# Mutating a minibinder against a PadR family regulator

Our target is a PadR family transcriptional regulator from the Terrabacteria group.

Target sequence: MSATPPLTPAVFHILLALSSGERHGYGIMKQVESDTQGKVTMGPGTLYGSLKRMLDAGLVRESDKRVDPEMDDERRIYYQITGVGTQALNVELERYKRIVTLAQERKLYPKTYSL

Starting minibinder: HRELREEAERVRDPKDLRAYLKEAYRRSPEFIRAFFAADVEDAADIPAEQFDEAFEFFLRPDNFDDYFGPEEVFRQVLKRLAEVLEQ

Predicted starting complex, target first:
């Protein structure tokens, strides 16, 4: 498995949001907001610009349209993470794990949050 | 620009907004690129050379209606659009 460049924050958060199931675009934005406790909110340019690049790179794919009960009127395009996308996400998580470990060795991050 | 401002005041639903943004991009791409840029601190900007593809992908009705269909989002975008155009 080749090393890959770090993911952009948007790509990382989209993959993480999709790791728990397929979502339509607005649903991805809301999940990222929830995942970050409101600190990250994606505008449509970042969200759909990232999704387009991710589709082209094979990190995600479009699923069949489905109805979202909260928004209820029409089927929506759902996106799902691919095997390539899952691998990219896991590589990035390992980078973060190494960084957190380093910060703990330097007494910048409390051990009580070590996983 | 005053024409863009007057046209924005007539936007009433997501389909109007989509048409407005498409025409505004044709007339003032730099305005739309700046307006469309994400406000997320750590998010990467869309490279300029890739913006046309990203913008057209977003303008697909399924994507556009999905994002701007919720009333809360639609009204926030109109408010921001009016604020930017007042400057």
């Amino acid at each position: 498995m080749s090393a890959t460049p770090p993911l952009t924050p948007a790509v990382f958060h989209i993959l993480l949001a999709l790791s728990s199931g397929e979502r339509h675009g607005y649903g991805i934005m809301k999940q990222v907001e929830s995942d970050t406790q409101g600190k990250v909110t994606m505008g449509p340019g970042t969200l759909y610009g990232s999704l387009k690049r991710m589709l082209d790179a094979g990190l995600v794919r479009e699923s069949d349209k489905r109805v979202d009960p909260e928004m209820d009127d029409e089927r929506r395009i759902y996106y799902q993470i691919t095997g390539v996308g899952t691998q990219a996400l896991n590589v990035e998580l390992e980078r973060y794990k190494r960084i957190v470990t380093l910060a703990q060795e330097r007494k910048l991050y409390p051990k009580t949050y070590s996983l | 620009h005053r024409e863009l401002r007057e046209e924005a005041e007539r936007v009433r639903d997501p389909k109007d907004l989509r048409a407005y943004l498409k025409e505004a991009y044709r007339r003032s791409p730099e305005f739309i690129r700046a307006f469309f840029a994400a406000d997320v601190e750590d998010a990467a900007d869309i490279p300029a050379e890739q913006f046309d593809e990203a913008f057209e992908f977003f303008l697909r009705p399924d994507n556009f209606d999905d994002y701007f269909g919720p009333e809360e989002v639609f009204r926030q975008v109109l408010k921001r659009l009016a604020e930017v155009l007042e400057q």

The structures here are models, and every effect on binding is a prediction drawn from them, not a measurement.

## N63D and D65E

Introduced into this binder, N63D and D65E are a predicted setback. In the parent sequence, Asn63 rests against the target's Tyr48 and hydrogen-bonds to both it and Tyr79, while Asp65 lies near the target's like-charged Glu74. The variant cannot be placed reliably, so we cannot see which interaction suffers.

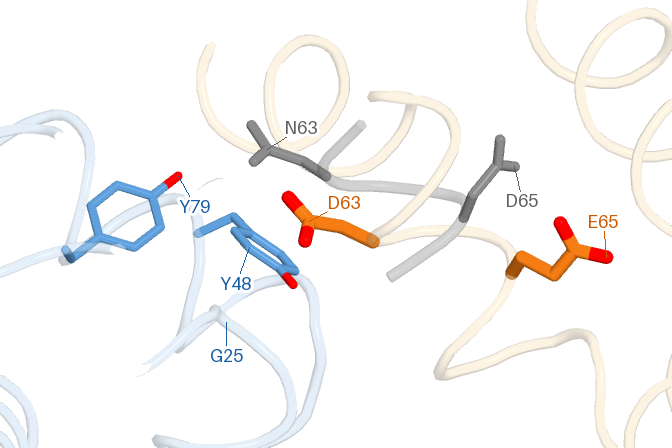
N63D and D65E near target Gly25, Tyr48 and Tyr79, with old side chains gray, new ones orange and target residues blue. Dashes in these pictures mark polar contacts in a single prediction; a bond that most other predictions lack is treated as absent in the text.

## F57Y and F58P

Given F57Y and F58P, predicted binding drops sharply. The parent's Phe57 lies against target Tyr48, Lys52, Leu55 and Tyr79, and Phe58 against Pro44 and Tyr48. The variant's position is uncertain. Proline may disrupt this binder helix, though the added hydroxyl could also be responsible.

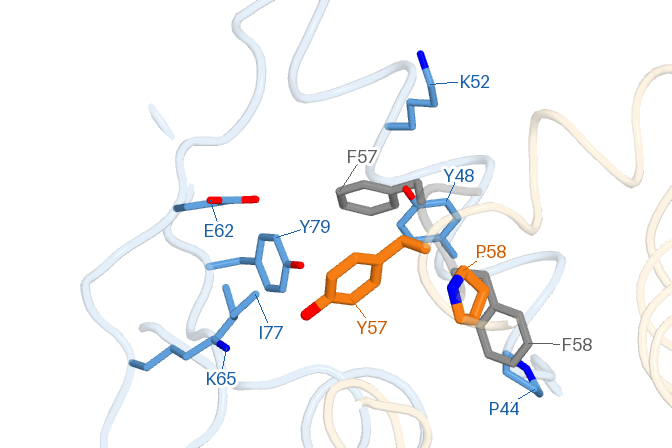
F57Y and F58P with target Pro44, Tyr48, Lys52 and Tyr79.

## R60H and N63T

Modeled binding for the R60H, N63T variant seems far weaker than for the parent sequence, and no dependable arrangement emerges. Histidine is a poor stand-in for Arg60's salt bridge to target Glu62, and threonine may be too short to reach target Tyr79. Either could matter.

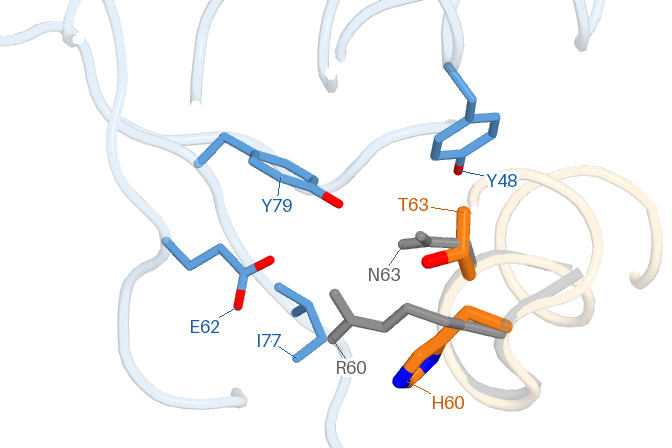
R60H and N63T, overlaid on the parent's pose, with target Tyr48, Glu62 and Tyr79.

## G69T and P70S

Together, G69T and P70S are a large predicted improvement. Gly69 had no lasting contact, whereas threonine leans on the target's Tyr26 and hydrogen-bonds to its Arg76. Ser70 keeps proline's contact with Tyr26 but gives up target Met71. The binder also loses the hydrogen bond from Asp66 to Tyr48 and Val73's contact with Tyr26.

Threonine, with both a methyl and a hydroxyl, plausibly suits a spot between a ring and a charge, but we cannot divide the credit. Both mutations enter the parent sequence.

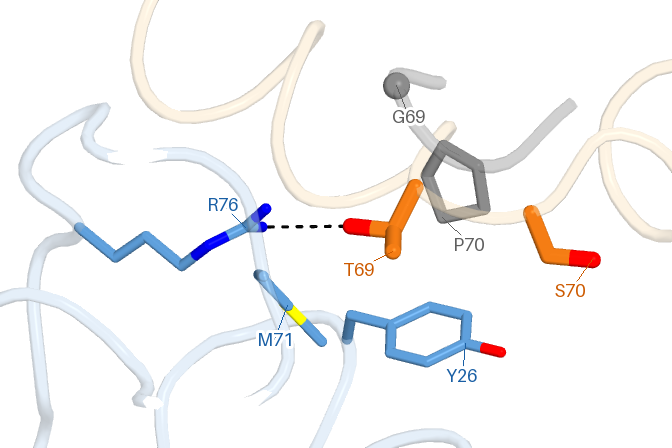
G69T and P70S with target Tyr26, Met71 and Arg76.

## N63G

With N63G, computed binding falls steeply, and the model cannot settle on a placement. This step isolates the binder's Asn63. Glycine removes the side chain that meets target Tyr48 and Tyr79, and may also loosen the binder's helix.

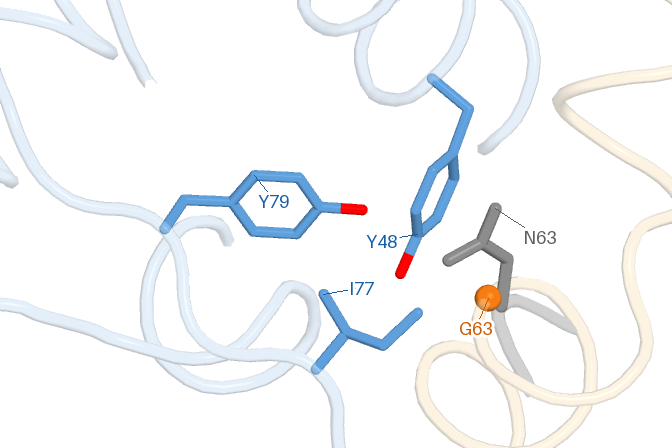
N63G with target Tyr48, Ile77 and Tyr79.

## V40T and A54K

The V40T, A54K variant is predicted to bind less well than its parent. Thr40 touches target Thr46 just as valine did. Ala54 only grazed target Gly49, while lysine reaches both Gly49 and Arg53. That puts two positive charges together, which may outweigh the extra contact.

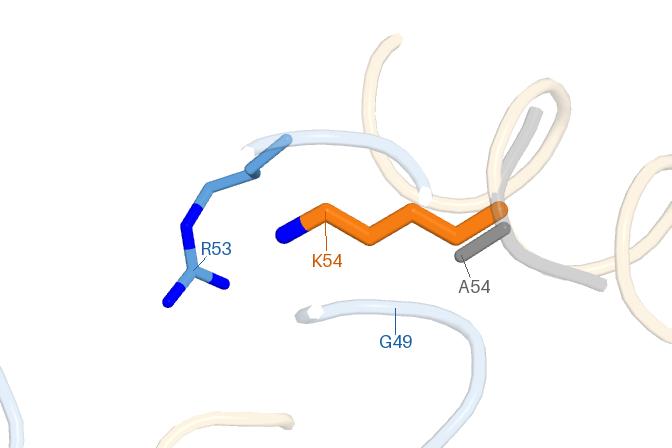
A54K with target Gly49 and Arg53.

## D66N and T69Y

D66N with T69Y is a major setback in the prediction. The binder's Asp66 hydrogen-bonds to target His24 and the backbone of Gly25 and Tyr26, and forms a salt bridge with Arg76. Neutral asparagine trades all that for hydrogen bonds to Arg76 and the Ile77 backbone.

Tyr69 spreads over target Tyr26, Met71, Asp72 and Arg76 but loses threonine's hydrogen bond. The wider contact apparently cannot replace the polar network.

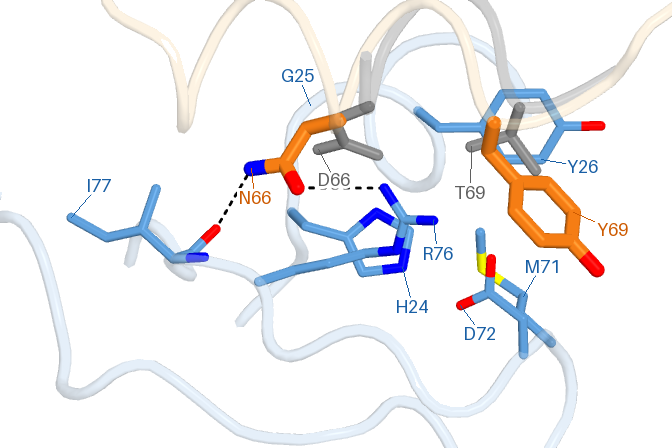
D66N and T69Y with target His24, Gly25, Tyr26, Arg76 and Ile77.

## Y67W

Given Y67W, expected binding drops a long way. The binder's Tyr67 nestles among target Met29, Gly43, Pro44, Leu47 and Tyr48, and hydrogen-bonds to the Met42 backbone. Tryptophan keeps those neighbors and also touches Tyr26, but the hydrogen bond goes, and the binder's Thr69 and Ser70 come away from Tyr26. This site seems to want tyrosine's size and hydroxyl.

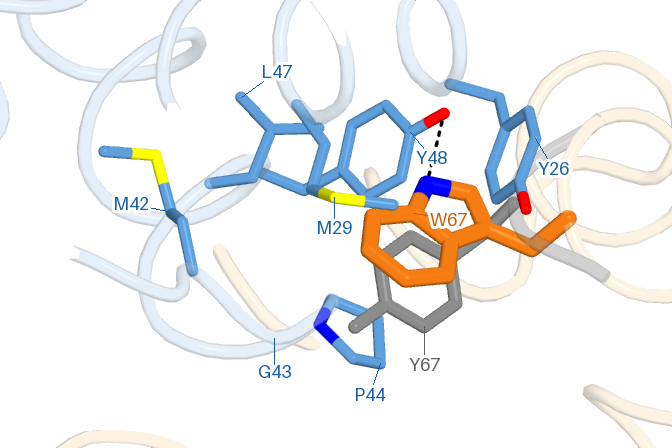
Y67W with target Tyr26, Met29, Met42, Pro44 and Tyr48.

## F58I and N63V

Predicted binding for the F58I, N63V variant is far below the parent's. Ile58 still meets target Pro44 and Tyr48. Val63 touches Tyr48 but loses both of Asn63's hydrogen bonds. Elsewhere, the binder's Asp62 loses its salt bridge to target Lys65, and Thr69 lets go of Tyr26 and Arg76. The polar losses are a likely cause, though isoleucine may contribute.

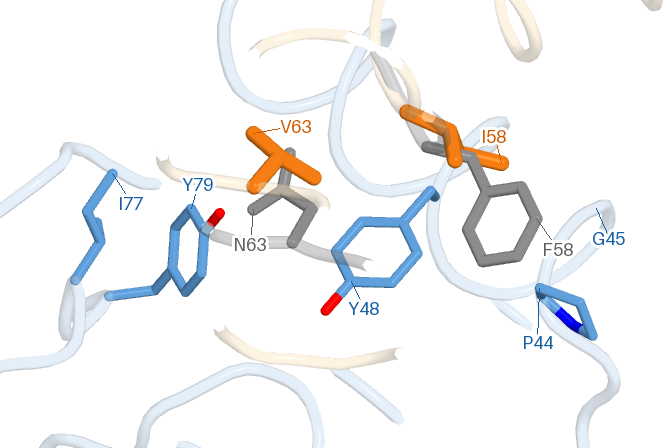
F58I and N63V with target Pro44, Tyr48 and Tyr79.

## R80Q

Introduced alone, R80Q improves predicted binding. Arg80 just brushed target Pro44, and glutamine makes no persistent contact. Meanwhile, the binder's Asp39 gains a hydrogen bond to the backbone of target Thr46. The benefit may therefore be indirect, and we carry the mutation forward.

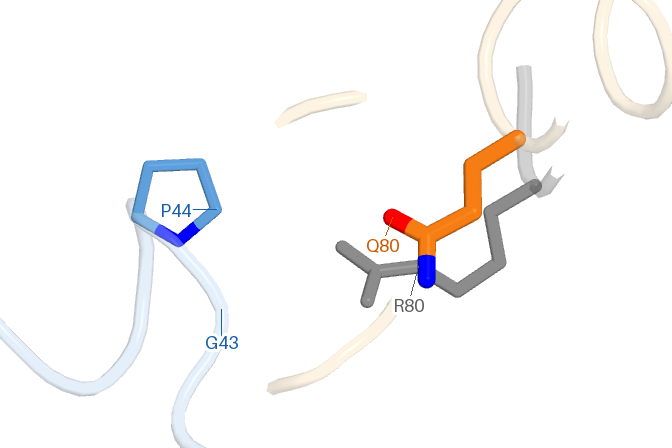
R80Q with target Gly43 and Pro44.

## F36S

With F36S, modeled binding declines. The binder's Phe36 covers target Pro44 and Gly45, and serine holds neither. A proline ring and an exposed stretch of backbone make a good seat for an aromatic face, which a small polar side chain probably cannot fill.

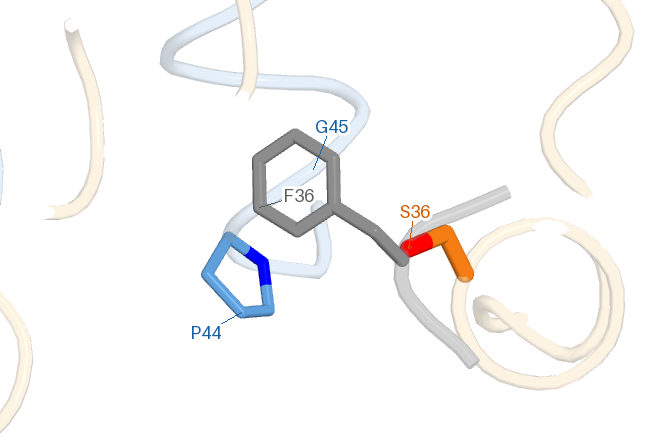
F36S with target Pro44 and Gly45.

## F36H

The F36H variant seems much weaker than the parent in predicted binding. Histidine retains target Gly45 but loses Pro44, again suggesting a need for a large nonpolar ring. The contacts don't explain why the penalty exceeds serine's.

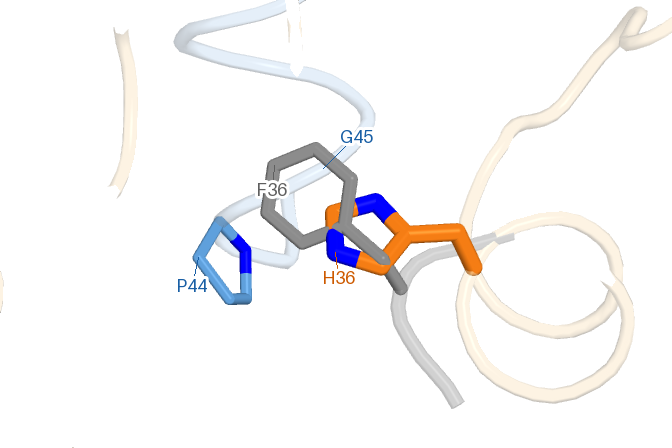
F36H with target Pro44 and Gly45.

## F57V and D66Q

F57V and D66Q together are a severe predicted setback, and the complex has no trustworthy model. Valine shrinks the side chain that spanned target Tyr48, Leu51, Lys52, Leu55 and Tyr79. Glutamine removes the charge that paired with target Arg76. Either loss might be enough.

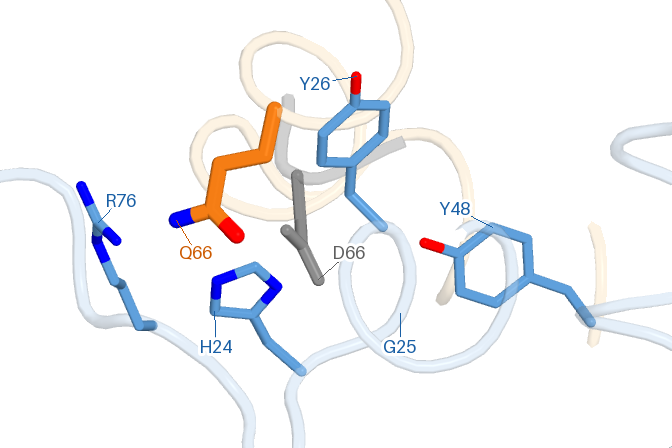
D66Q with target His24, Gly25, Tyr26 and Arg76.

## Y67G

Given Y67G, computed binding plunges, leaving the binder's placement unresolved. Glycine offers neither the ring that sat between target Met29 and Tyr48 nor the hydroxyl for the Met42 backbone. With both larger and smaller residues faring poorly, tyrosine looks closely matched to this site.

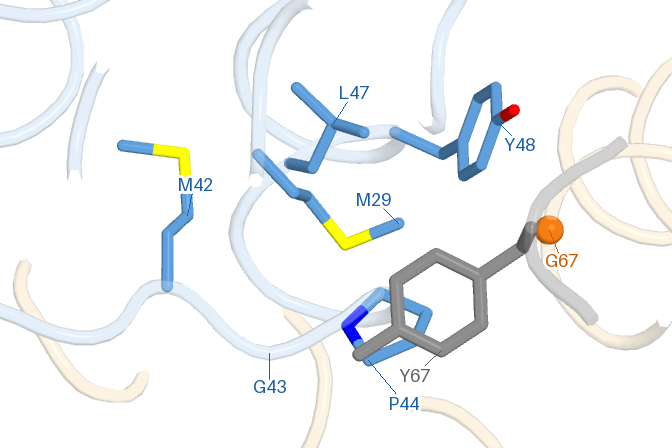
Y67G with target Met29, Met42, Pro44, Leu47 and Tyr48.

## D66N and V73A

Expected binding for the D66N, V73A variant is much lower than for the parent. Asn66 touches target His24 and Arg76 without aspartate's hydrogen bonds or salt bridge. Ala73 settles against target Tyr26, which valine only skimmed, and Ser70 gains a hydrogen bond there, but Tyr67 and Thr69 lose contacts. The recurring pattern points to Asp66, although it is never mutated alone.

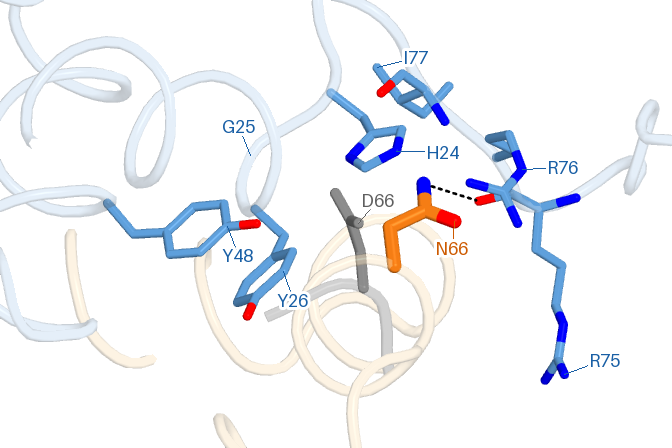
D66N with target His24, Gly25, Tyr26 and Arg76.

## A8L and D65F

A8L with D65F is a gain for predicted binding. Neither new side chain stays in contact with the target, and Ala8 did not either. Removing Asp65 may relieve repulsion from target Glu74, which the earlier glutamate would not have done. Leucine might instead help the binder's own fold. Both mutations join the parent sequence.

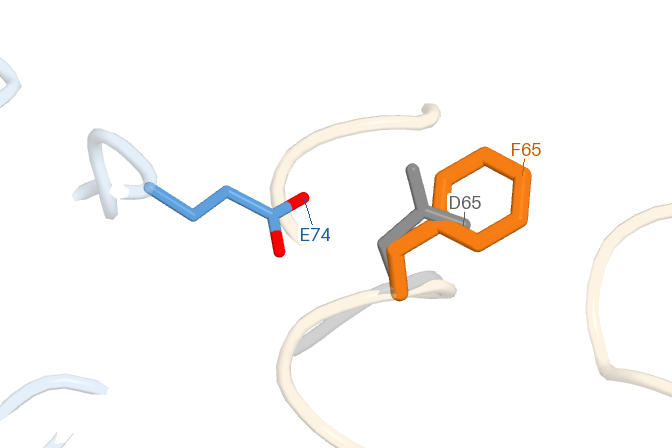
D65F with target Glu74.

## P47M

With P47M, modeled binding drops markedly. The binder's Pro47 rests on target Arg53, whereas methionine makes only glancing contact with Gly45. Proline's rigidity may also help hold this binder loop in shape.

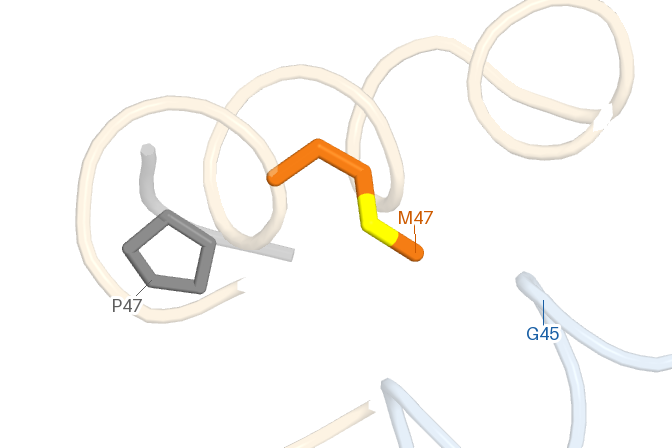
P47M with target Gly45, the old binder overlaid on the new pose.

## F36N and D42H

The F36N, D42H variant is predicted to bind far more weakly than its parent. Asn36 loses target Pro44 and scarcely reaches Gly45. His42 gives up aspartate's contact with target Thr8 for faint ones with Pro9, Ala10 and Thr41, and the binder's Thr69 loses its hydrogen bond to Arg76. This fits the other Phe36 mutations, leaving histidine's share unknown.

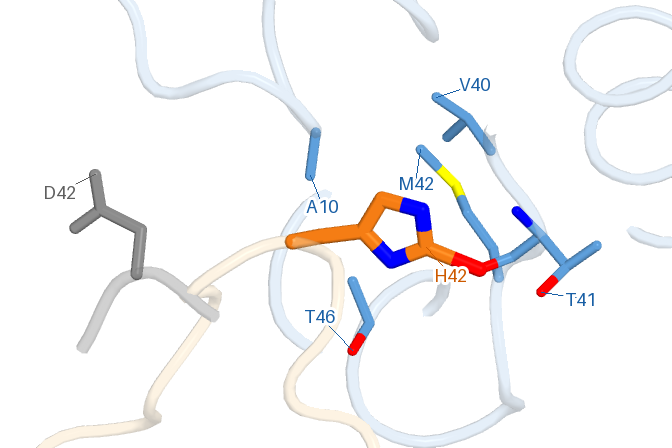
D42H with target Ala10, Thr41 and Met42, the old binder overlaid on the new pose.

## F35L and N63L

F35L and N63L are a large setback for computed binding. Leu35 loses phenylalanine's light touch on target Pro44. Leu63 keeps the backbone hydrogen bond to target Tyr48 and adds contact with Ile77, but cannot hydrogen-bond to Tyr79. The binder's Phe36 also leaves Pro44, and Asp39 loses hydrogen bonds to Gly43 and Thr46, so the cost could come from either site.

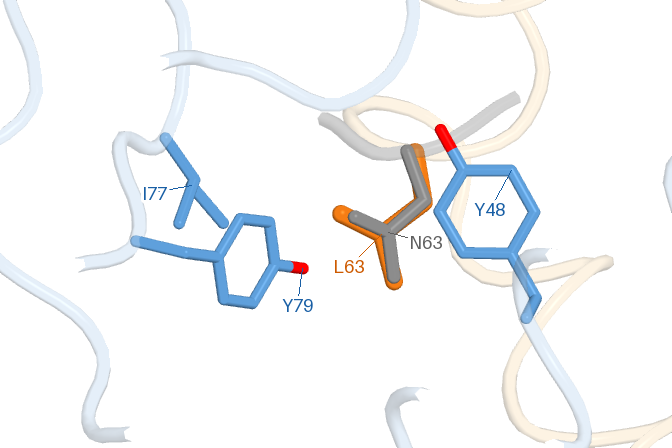
N63L with target Tyr48, Ile77 and Tyr79.

## What this target wants

The best design carries A8L, D65F, G69T, P70S and R80Q. Its predicted binding is far better than at the start, and its interface is modeled with confidence.

Final sequence: HRELREELERVRDPKDLRAYLKEAYRRSPEFIRAFFAADVEDAADIPAEQFDEAFEFFLRPDNFFDYFTSEEVFRQVLKQLAEVLEQ

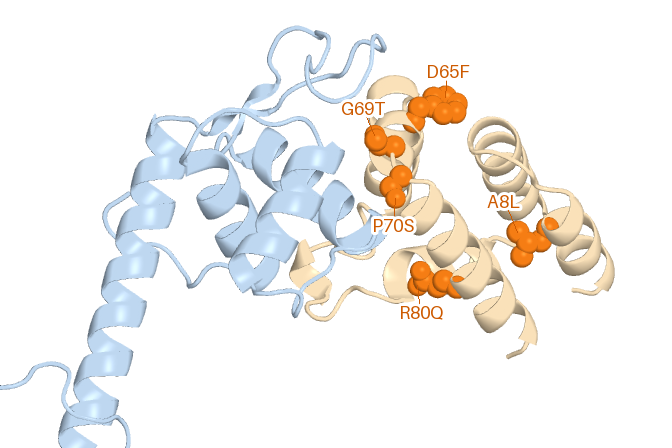
The final complex, with the target pale blue, the binder pale orange and the changed side chains as orange spheres.

The predictions favor aromatic binder residues around the target's Pro44 and Tyr48: Phe36 over Pro44 and Gly45, and Tyr67 with its hydroxyl at the Met42 backbone. Phe57 and Phe58 extend that surface, though they are tested only in paired mutations.

They also favor well-placed polar groups: Asn63 for target Tyr48 and Tyr79, Asp66 for His24, Arg76 and the nearby backbone, and the small Thr69 and Ser70 beside Tyr26. Pro47 is preferred against target Arg53, in a loop whose Asp39 and Asp45 hydrogen-bond to target Thr46 and Ser50, respectively. At the margins, the models favor Gln80 and, less certainly, an uncharged residue at 65.

What the predictions discourage is a polar replacement for Phe36, a different size at 67, trading the hydrogen bonds at 63 or 66 for mere contact, and probably a positive charge beside the target's Arg53.